Scientist: A loop tyrosine, two places along from a glutamate, marks this site on a phage-like protein from Lysinibacillus. The binder is an antibody Fv, numbered sequentially along each chain.

Target: MPQYKKDDHIINATEKAYEVLYASRGYVPTTEESEYIELYGLSYEELDALQNEMLKKFLDQEEIEYKSRATKKELIALILGDEGVMDGTNGTENTHSNESK

Starting antibody: VH: EVKLQQSGAELVKPGASVKLSCTASGFTFTILFSHWVKQRPGQGLEWIGRILIRKGIAKYDPKFQGKATITVDMYSNIAYLRLTSLTSEDTAVYYCGREELRNHTFLWGAGTTVTVSS VL: DIELTQSPSSVPVTLGESVSISCRSSTSLQRIDGKTRLYWFLQRPGQSPQLLIYYATNRASGVSDRFSGSGSGTDFTLRISRVEAGDFGVYYCLQRSHRPYTFGSGTKLEIK

Predicted structure:
């Protein structure tokens, strides 16, 4: 049965009951377990297929900063790290400045 | 070839702190996690947490929050595990793991034995 | 926390025979991205663990094709064909679909 949350109070209700009884009272859908997102290990193409909102939600979860005006390409680069090479060699000119501190 | 070297065994008193190290050599991964895993004598494996090496951002199993702190020095390629307020329950072998998800590599160190003796 | 229950806890096996080891998760390990982040490790006596299988079915680099992983959702199996002396030890499953990451209880493979 779906879960809904207001502050620290969690209820179980059908979607219909939520719409009728609880939505106007400030409850919102929650799945505490499904709130965790794992995007590490996805390819560029798999990440590009996701909405920017999902990419940003993941970066926020991981506490990785990004520009408010970041493009999708820039968001994906933060998730993938540098251009990524087998054997761990970084071949791009930007890697050292991005990894400082 | 990546090799992992963990610091030597520790014999410590209850209430003390200890800092374990895990040095990687061989090459640098692009997306790297350093994991720490606990194994008590004769028991199974228990995940403590991991750190995203290039950002220094660590995530933990909640039951190790306050007990364990994971840090990294990416210039020397060393990951650390600090354990505080040691008790006999902390007597274990502590393994470091280094992971690169792009090529599905997960390498383990040989482990560091910590013995908390009253 | 996600509980991974491995069965059997111990299995004696004759060299050259095949064996299957089970890992059951308390919750589905499939995420919306279609990935099932279940891993299998072997810890030989006195050694650190070694990765065998990632994402439930894929063999890690350098791992013999005698090892195969299968399953989805909550039920997973590691099959070991033509068991060799180097295969004995304790096998662990690990899930990374949910945080915190959790290991299974372990299955000890013993030479009969």
């Amino acid at each position: 049965m779906p879960q809904y949350k207001k502050d620290d109070h969690i209820i179980n209700a059908t979607e219909k009951a939520y719409e009728v009884l609880y939505a106007s009272r400030g409850y919102v859908p929650t799945t505490e377990e499904s709130e965790y997102i794992e995007l590490y290990g996805l390819s560029y193409e798999e990440l590009d297929a996701l909405q920017n909102e999902m990419l940003k939600k993941f970066l926020d979860q991981e506490e990785i900063e990004y520009k408010s005006r970041a493009t999708k390409k820039e968001l994906i680069a933060l998730i993938l790290g540098d251009e990524g090479v087998m054997d761990g060699t970084n071949g791009t000119e930007n890697t050292h400045s991005n990894e400082s501190k | 070839e990546v090799k992992l070297q963990q610091s030597g065994a520790e014999l410590v008193k209850p209430g003390a702190s200890v800092k374990l190290s895990c040095t990687a050599s061989g090459f640098t991964f692009t997306i790297l996690f350093s994991h720490w895993v606990k194994q008590r004598p004769g028991q199974g494996l228990e995940w403590i947490g991991r750190i995203l090496i290039r950002k220094g951002i660590a995530k933990y199993d909640p039951k190790f929050q306050g007990k364990a702190t994971i840090t990294v020095d990416m210039y020397s390629n060393i990951a650390y595990l600090r354990l505080t307020s040691l008790t006999s329950e902390d007597t274990a072998v502590y393994y470091c793991g280094r992971e690169e998800l792009r090529n599905h590599t997960f390498l383990w160190g040989a482990g560091t034995t910590v013995t908390v003796s009253s | 926390d996600i509980e991974l229950t491995q069965s059997p806890s111990s299995v004696p096996v004759t060299l050259g025979e095949s064996v299957s080891i089970s890992c059951r998760s308390s919750t589905s390990l499939q995420r919306i991205d279609g990935k099932t982040r279940l891993y299998w490790f072997l810890q030989r006596p006195g050694q650190s663990p070694q990765l065998l299988i990632y994402y439930a079915t894929n063999r890690a680099s350098g791992v013999s094709d005698r090892f195969s992983g299968s399953g989805s959702g909550t039920d997973f199996t590691l099959r070991i064909s033509r068991v060799e002396a180097g295969d004995f030890g304790v096998y662990y499953c690990l899930q990374r679909s949910h945080r915190p990451y959790t290991f299974g209880s372990g299955t000890k493979l013993e030479i009969k």

Colleague: That is target Tyr40, on a largely acidic surface. Every structure and binding verdict here comes from computation, not experiment.

Scientist: Light Arg99 packs against and hydrogen-bonds to target Tyr36, and forms a salt bridge with target Glu62. What does light R99T do to binding?

Colleague: It reduces predicted binding, and no reliable pose emerges. Threonine is short and neutral, so it probably cannot serve both partners.

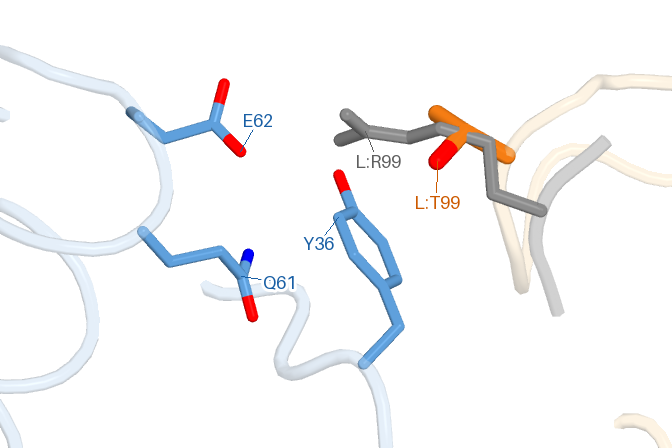
Light R99T, with the old side chain gray, the new one orange, and target Tyr36, Gln61 and Glu62 blue. Each close-up shows one of several predicted models, with close polar atoms joined by dashes; a bond that most other predictions lack is treated as absent in the text.

Scientist: Heavy Thr28 has no stable contact, while heavy Ile57 rests against target Glu63 and Ile64. Does binding survive heavy T28Q and I57V intact?

Colleague: Yes, predicted binding holds. Heavy Gln28 finds no partner, and the shorter heavy Val57 keeps only target Glu63. Neither substitution is kept.

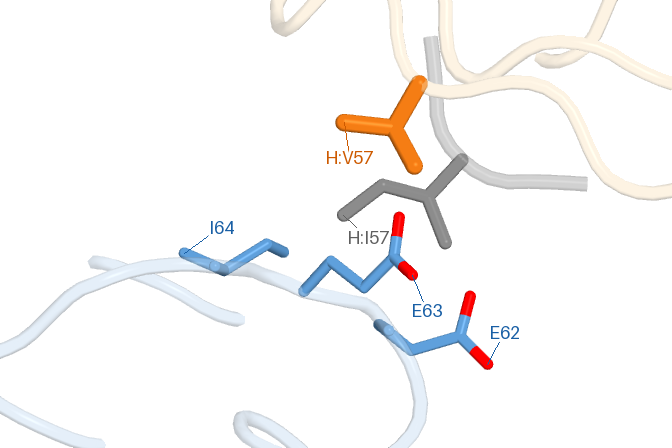
Heavy I57V beside target Glu62, Glu63 and Ile64.

Scientist: Heavy Phe33 lies against target Tyr40. Does heavy F33Y strengthen or weaken the complex?

Colleague: It weakens the modelled complex, leaving the pose uncertain. The added hydroxyl may be costly to bury there.

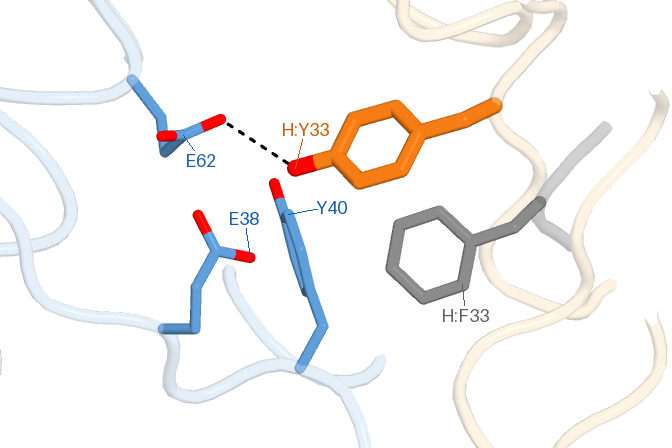
Heavy F33Y with target Glu38, Tyr40 and Glu62.

Scientist: Heavy Leu101 contacts target Tyr40 and Gly41, and light Arg31 hydrogen-bonds to the target backbone at Tyr36. With only heavy L101I and light R31K, would binding stay the same?

Colleague: Yes, roughly, in the prediction. The pose moves, the lysine keeps the backbone bond, and the isoleucine holds only target Gly41. These conservative swaps seem tolerated, but are not adopted.

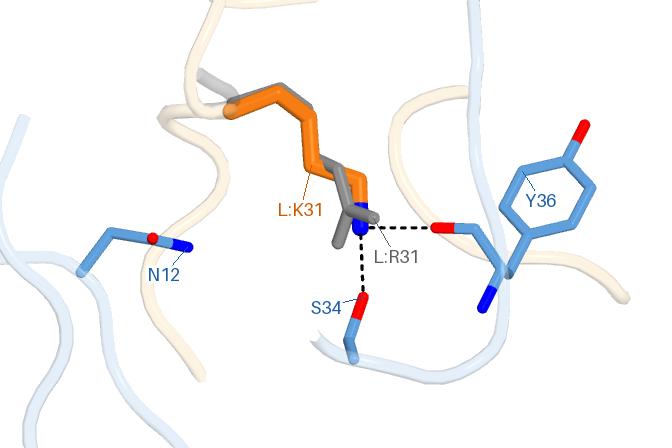
Light R31K near target Asn12, Ser34 and Tyr36, with the old binder overlaid on the new pose.

Scientist: Heavy Lys59 bonds to the target backbone at Gln61, lies along target Glu62 and pairs with target Glu63. Light Ser97 grazes target Tyr36. What follows from heavy K59N with light S97M?

Colleague: Reduced predicted binding, with no dependable pose. Losing lysine's charge and reach is a plausible cause, though the methionine could contribute.

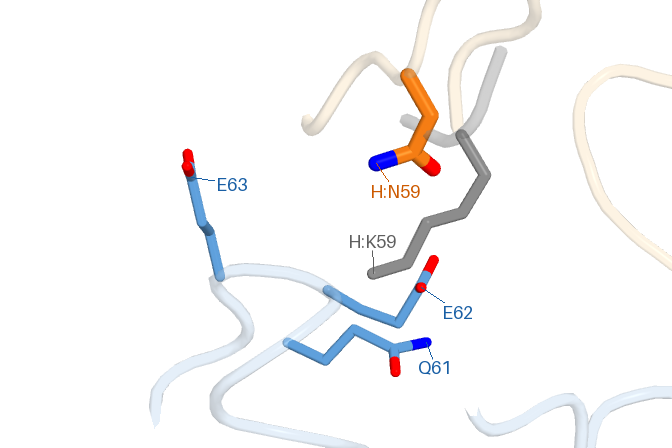
Heavy K59N beside target Gln61, Glu62 and Glu63.

Scientist: Light Arg31 has its backbone bond to target Tyr36, while light Arg37 packs against target Glu38 and bonds to its backbone. Does binding survive light R31Q and R37Y?

Colleague: Yes, and it is predicted to improve, so this replaces the starting design as the current lead. In a shifted pose, light Gln31 bonds to the target backbone at Tyr36 and Glu38 and packs against target Ile37 and Glu38. Light Tyr37 also contacts target Glu38, which gains a salt bridge from light Arg96. Light Ile32 meets target Ile37, though light Arg99 loses its hydrogen bond. The target loop seems to fit better, but neither substitution can take sole credit.

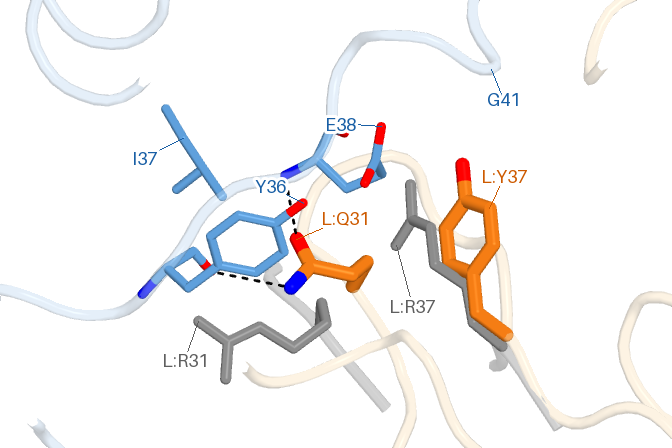
Light R31Q and R37Y with target Tyr36, Ile37, Glu38 and Gly41, the old binder overlaid on the new pose.

Scientist: Heavy Lys55 brushes target Ile64 and Leu78, and light Thr27 has no lasting contact. Do heavy K55I and light T27H strengthen or weaken the complex?

Colleague: Neither, as modelled, so the lead stands. The pose adjusts and the isoleucine settles against target Ile64, apparently for little net gain. The histidine finds no partner.

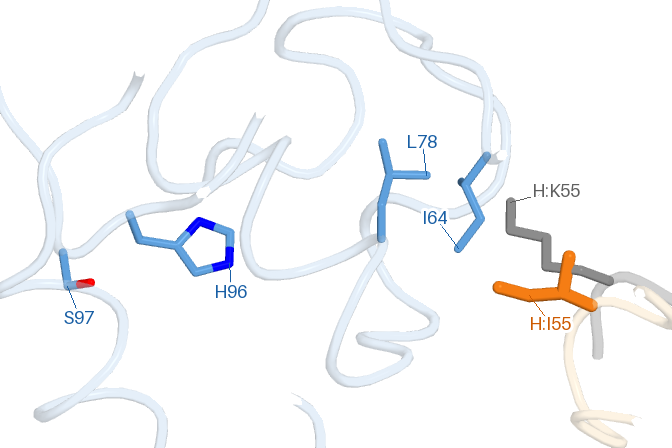
Heavy K55I with target Ile64, Leu78, His96 and Ser97.

Scientist: Heavy Arg50 forms a salt bridge with target Glu62, and light Tyr55 skims target Gly41. If heavy R50Y and light Y55F were the only differences, would binding stay the same?

Colleague: Yes, about the same is predicted, and neither is kept. The salt bridge goes and light Phe55 has no steady contact. As the pose moves, heavy Arg54 lets go of the target, while heavy Lys55, Ile57 and Leu101 gain contacts that may compensate.

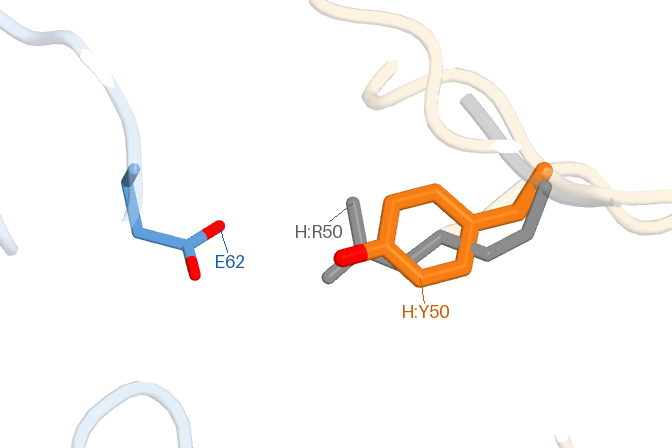
Heavy R50Y and target Glu62, with the old binder overlaid on the new pose.

Scientist: What is the consequence of light Y55F alone, at that glancing contact with target Gly41?

Colleague: Reduced predicted binding. The phenylalanine again lacks a partner, and heavy Arg54 loses its backbone bonds to target Leu78 and Ile79, despite gains elsewhere. The shifted pose may be responsible, but the previous round tolerates those same losses, so the contacts don't fully explain it.

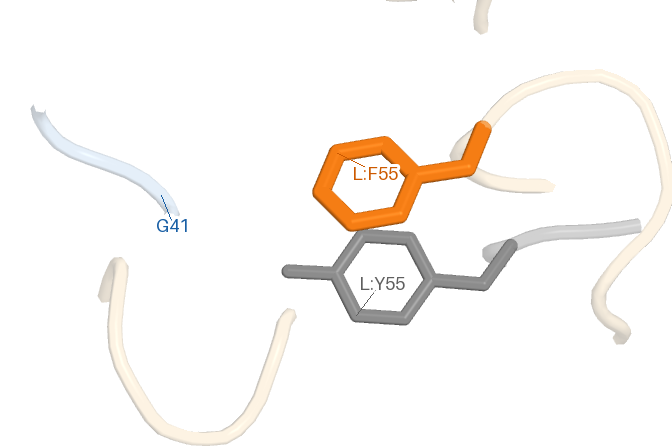
Light Y55F beside target Gly41.

Scientist: Heavy Phe33 meets target Tyr40, and heavy Arg50 pairs with target Glu62. Does binding survive heavy F33I and R50W intact?

Colleague: No, predicted binding weakens greatly, and no trustworthy pose remains. Losing the flat ring, fitting in a bulky tryptophan, or both could be responsible.

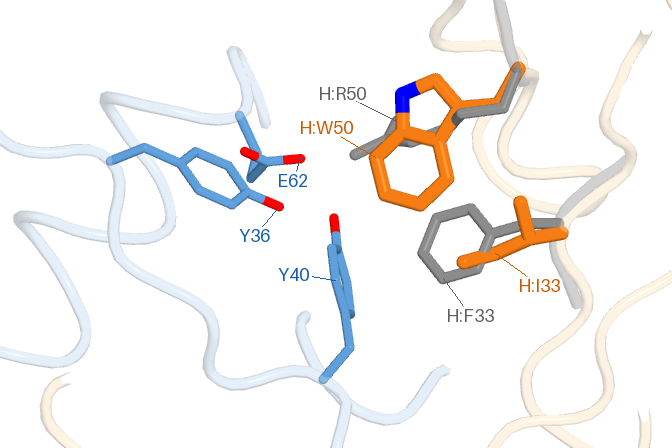
Heavy R50W and F33I with target Tyr36, Tyr40 and Glu62, the variant overlaid on the earlier pose.

Scientist: Light Tyr37 rests on target Glu38, and light Ser97 just reaches target Tyr36. Do light Y37H and S97F strengthen or weaken the complex?

Colleague: Neither, by prediction, so the lead is unchanged. The histidine loses that packing and the phenylalanine stays peripheral. In the altered pose, target Tyr36 loses its bond from light Gln31 but gains contacts with light His98 and Arg99, perhaps an even trade.

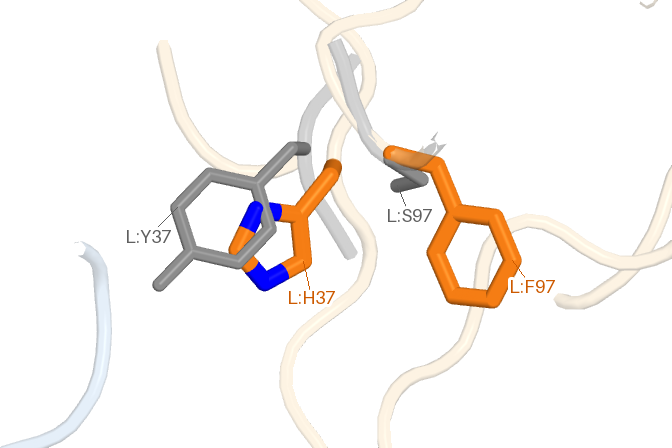
Light Y37H and S97F, with the old binder overlaid on the new pose.

Scientist: Heavy Arg54 bonds to the target backbone at Leu78 and Ile79 and touches target Gly81. Heavy Lys55 grazes target Ile64 and Leu78. With only heavy R54Q and K55Y, would binding stay the same?

Colleague: No, it is expected to decrease. The tyrosine packs against both target residues and bonds to the Leu78 backbone, but the glutamine disengages. Arginine's length and charge probably suit the carbonyls at this helix end, although its effect is not isolated.

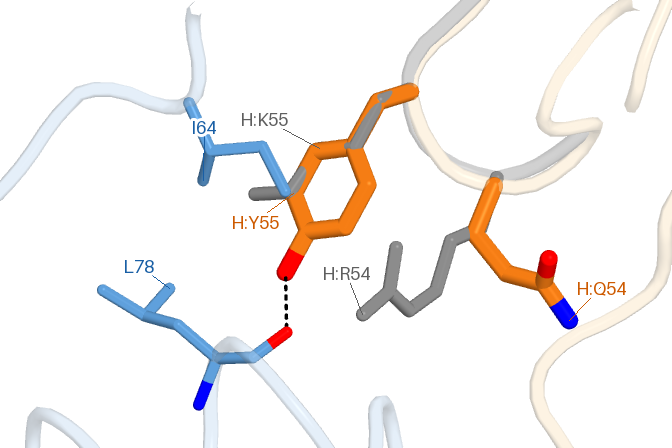
Heavy R54Q and K55Y near target Ile64 and Leu78, with the old binder overlaid on the new pose.

Scientist: In the current lead, heavy Ile57 only brushes target Glu62, Glu63 and Ile64. How would you summarise heavy I57T?

Colleague: Reduced binding in the model. The pose changes, and threonine just skims target Glu62. Since similarly sized valine is tolerated in an earlier pair, polarity is the likelier problem.

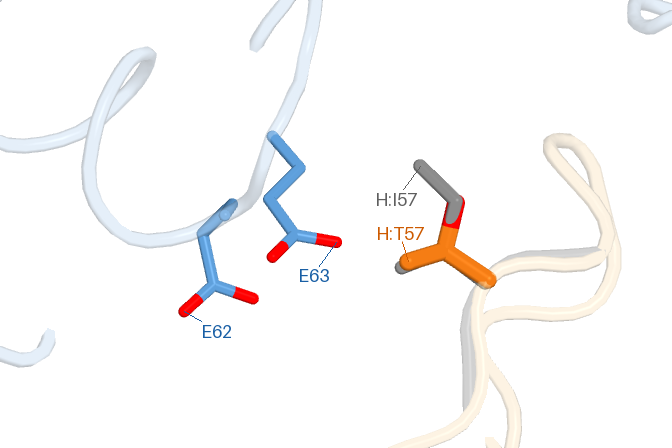
Heavy I57T near target Glu62 and Glu63, with the old binder overlaid on the new pose.

Scientist: Light Tyr37 sits against target Glu38. Does binding survive light Y37F?

Colleague: Yes, and predicted binding improves greatly, making this the current lead. Light Phe37 packs against both target Glu38 and Tyr40, perhaps because the ring settles better without its hydroxyl. The pose shifts too: heavy Arg54 trades its backbone bonds for one to target Gly81, and heavy Lys55 contacts target Ile64 and pairs with target Glu83. Heavy Leu52 leaves target Tyr40.

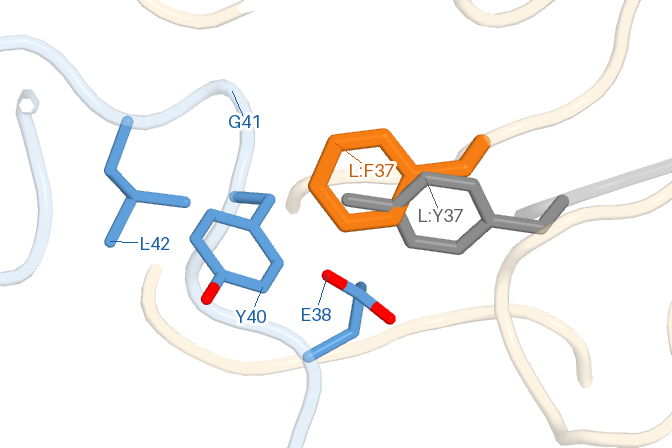
Light Y37F with target Glu38, Tyr40, Gly41 and Leu42.

Scientist: Light Asp33 is near the like charge of target Glu46, and light Tyr55 still skims target Gly41. Do light D33E and Y55F strengthen or weaken the complex?

Colleague: Neither, as computed, and they are not carried forward. The longer glutamate reaches target Leu42, Glu46 and Leu50, while light Phe55 and heavy His104 meet target Gly41. Lingering repulsion may offset the extra packing.

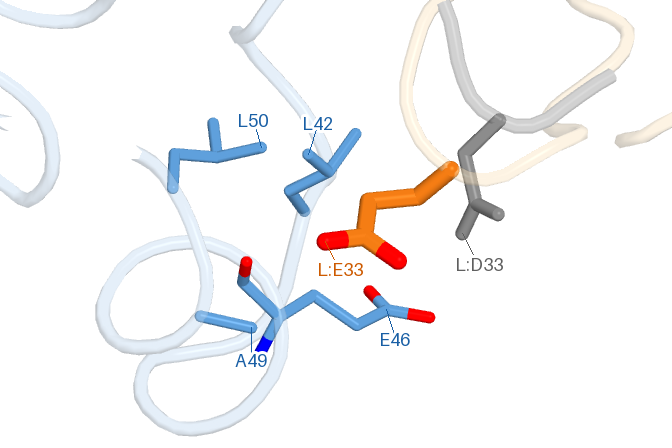
Light D33E with target Leu42, Glu46, Ala49 and Leu50.

Scientist: Light Phe37 contacts target Glu38 and Tyr40, with light Tyr55 at the edge of target Gly41. With only light F37M and Y55S, would binding stay the same?

Colleague: No, it is predicted to fall sharply. The methionine touches only target Gly41, the serine has no stable contact, and heavy Lys55 leaves target Ile64. Removing two rings probably loosens the fit, though their shares cannot be separated.

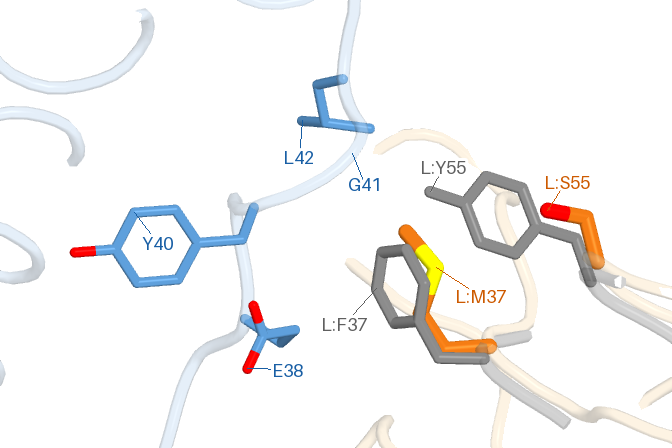
Light F37M and Y55S with target Glu38, Tyr40, Gly41 and Leu42.

Scientist: Which design comes out best overall?

Colleague: The one with light R31Q and R37F and the original heavy chain. Its predicted binding is far better than the start's, with moderate confidence in the interface.

Final antibody: VH: EVKLQQSGAELVKPGASVKLSCTASGFTFTILFSHWVKQRPGQGLEWIGRILIRKGIAKYDPKFQGKATITVDMYSNIAYLRLTSLTSEDTAVYYCGREELRNHTFLWGAGTTVTVSS VL: DIELTQSPSSVPVTLGESVSISCRSSTSLQQIDGKTFLYWFLQRPGQSPQLLIYYATNRASGVSDRFSGSGSGTDFTLRISRVEAGDFGVYYCLQRSHRPYTFGSGTKLEIK

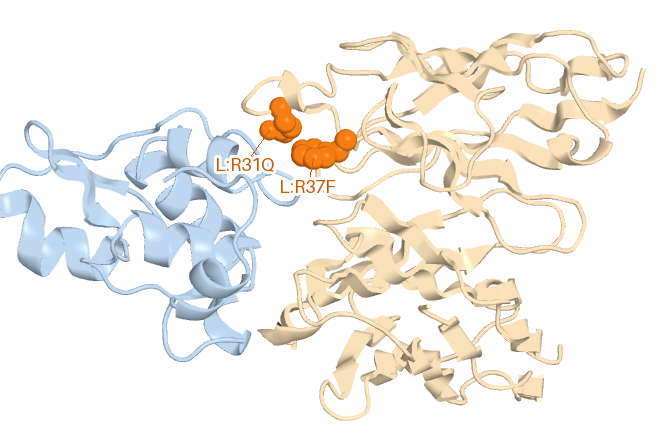
The final complex, with the target pale blue, the binder pale orange and side chains that differ from the start as orange spheres.

Scientist: So what does this target want from a binder?

Colleague: The predictions favor nonpolar packing around target Tyr40, with phenylalanine rather than tyrosine at heavy 33 and light 37, supported by heavy Ile31 and Leu101. Alongside, light Gln31 hydrogen-bonds to the loop's backbone.

Around that core they favor long, positive side chains: light Arg99 for target Tyr36 and Glu62, heavy Lys59 for target Glu63, light Arg96 for target Glu38, and heavy Arg54 for the target backbone at Gly81. Among these, only light Arg99 is probed alone.

They favor keeping heavy 57 nonpolar and, less firmly, light 55 as tyrosine. They disfavor shortening and neutralising the positive contacts at light 99, heavy 59 and heavy 54, and either removing the rings beside target Tyr40 or giving them hydroxyls.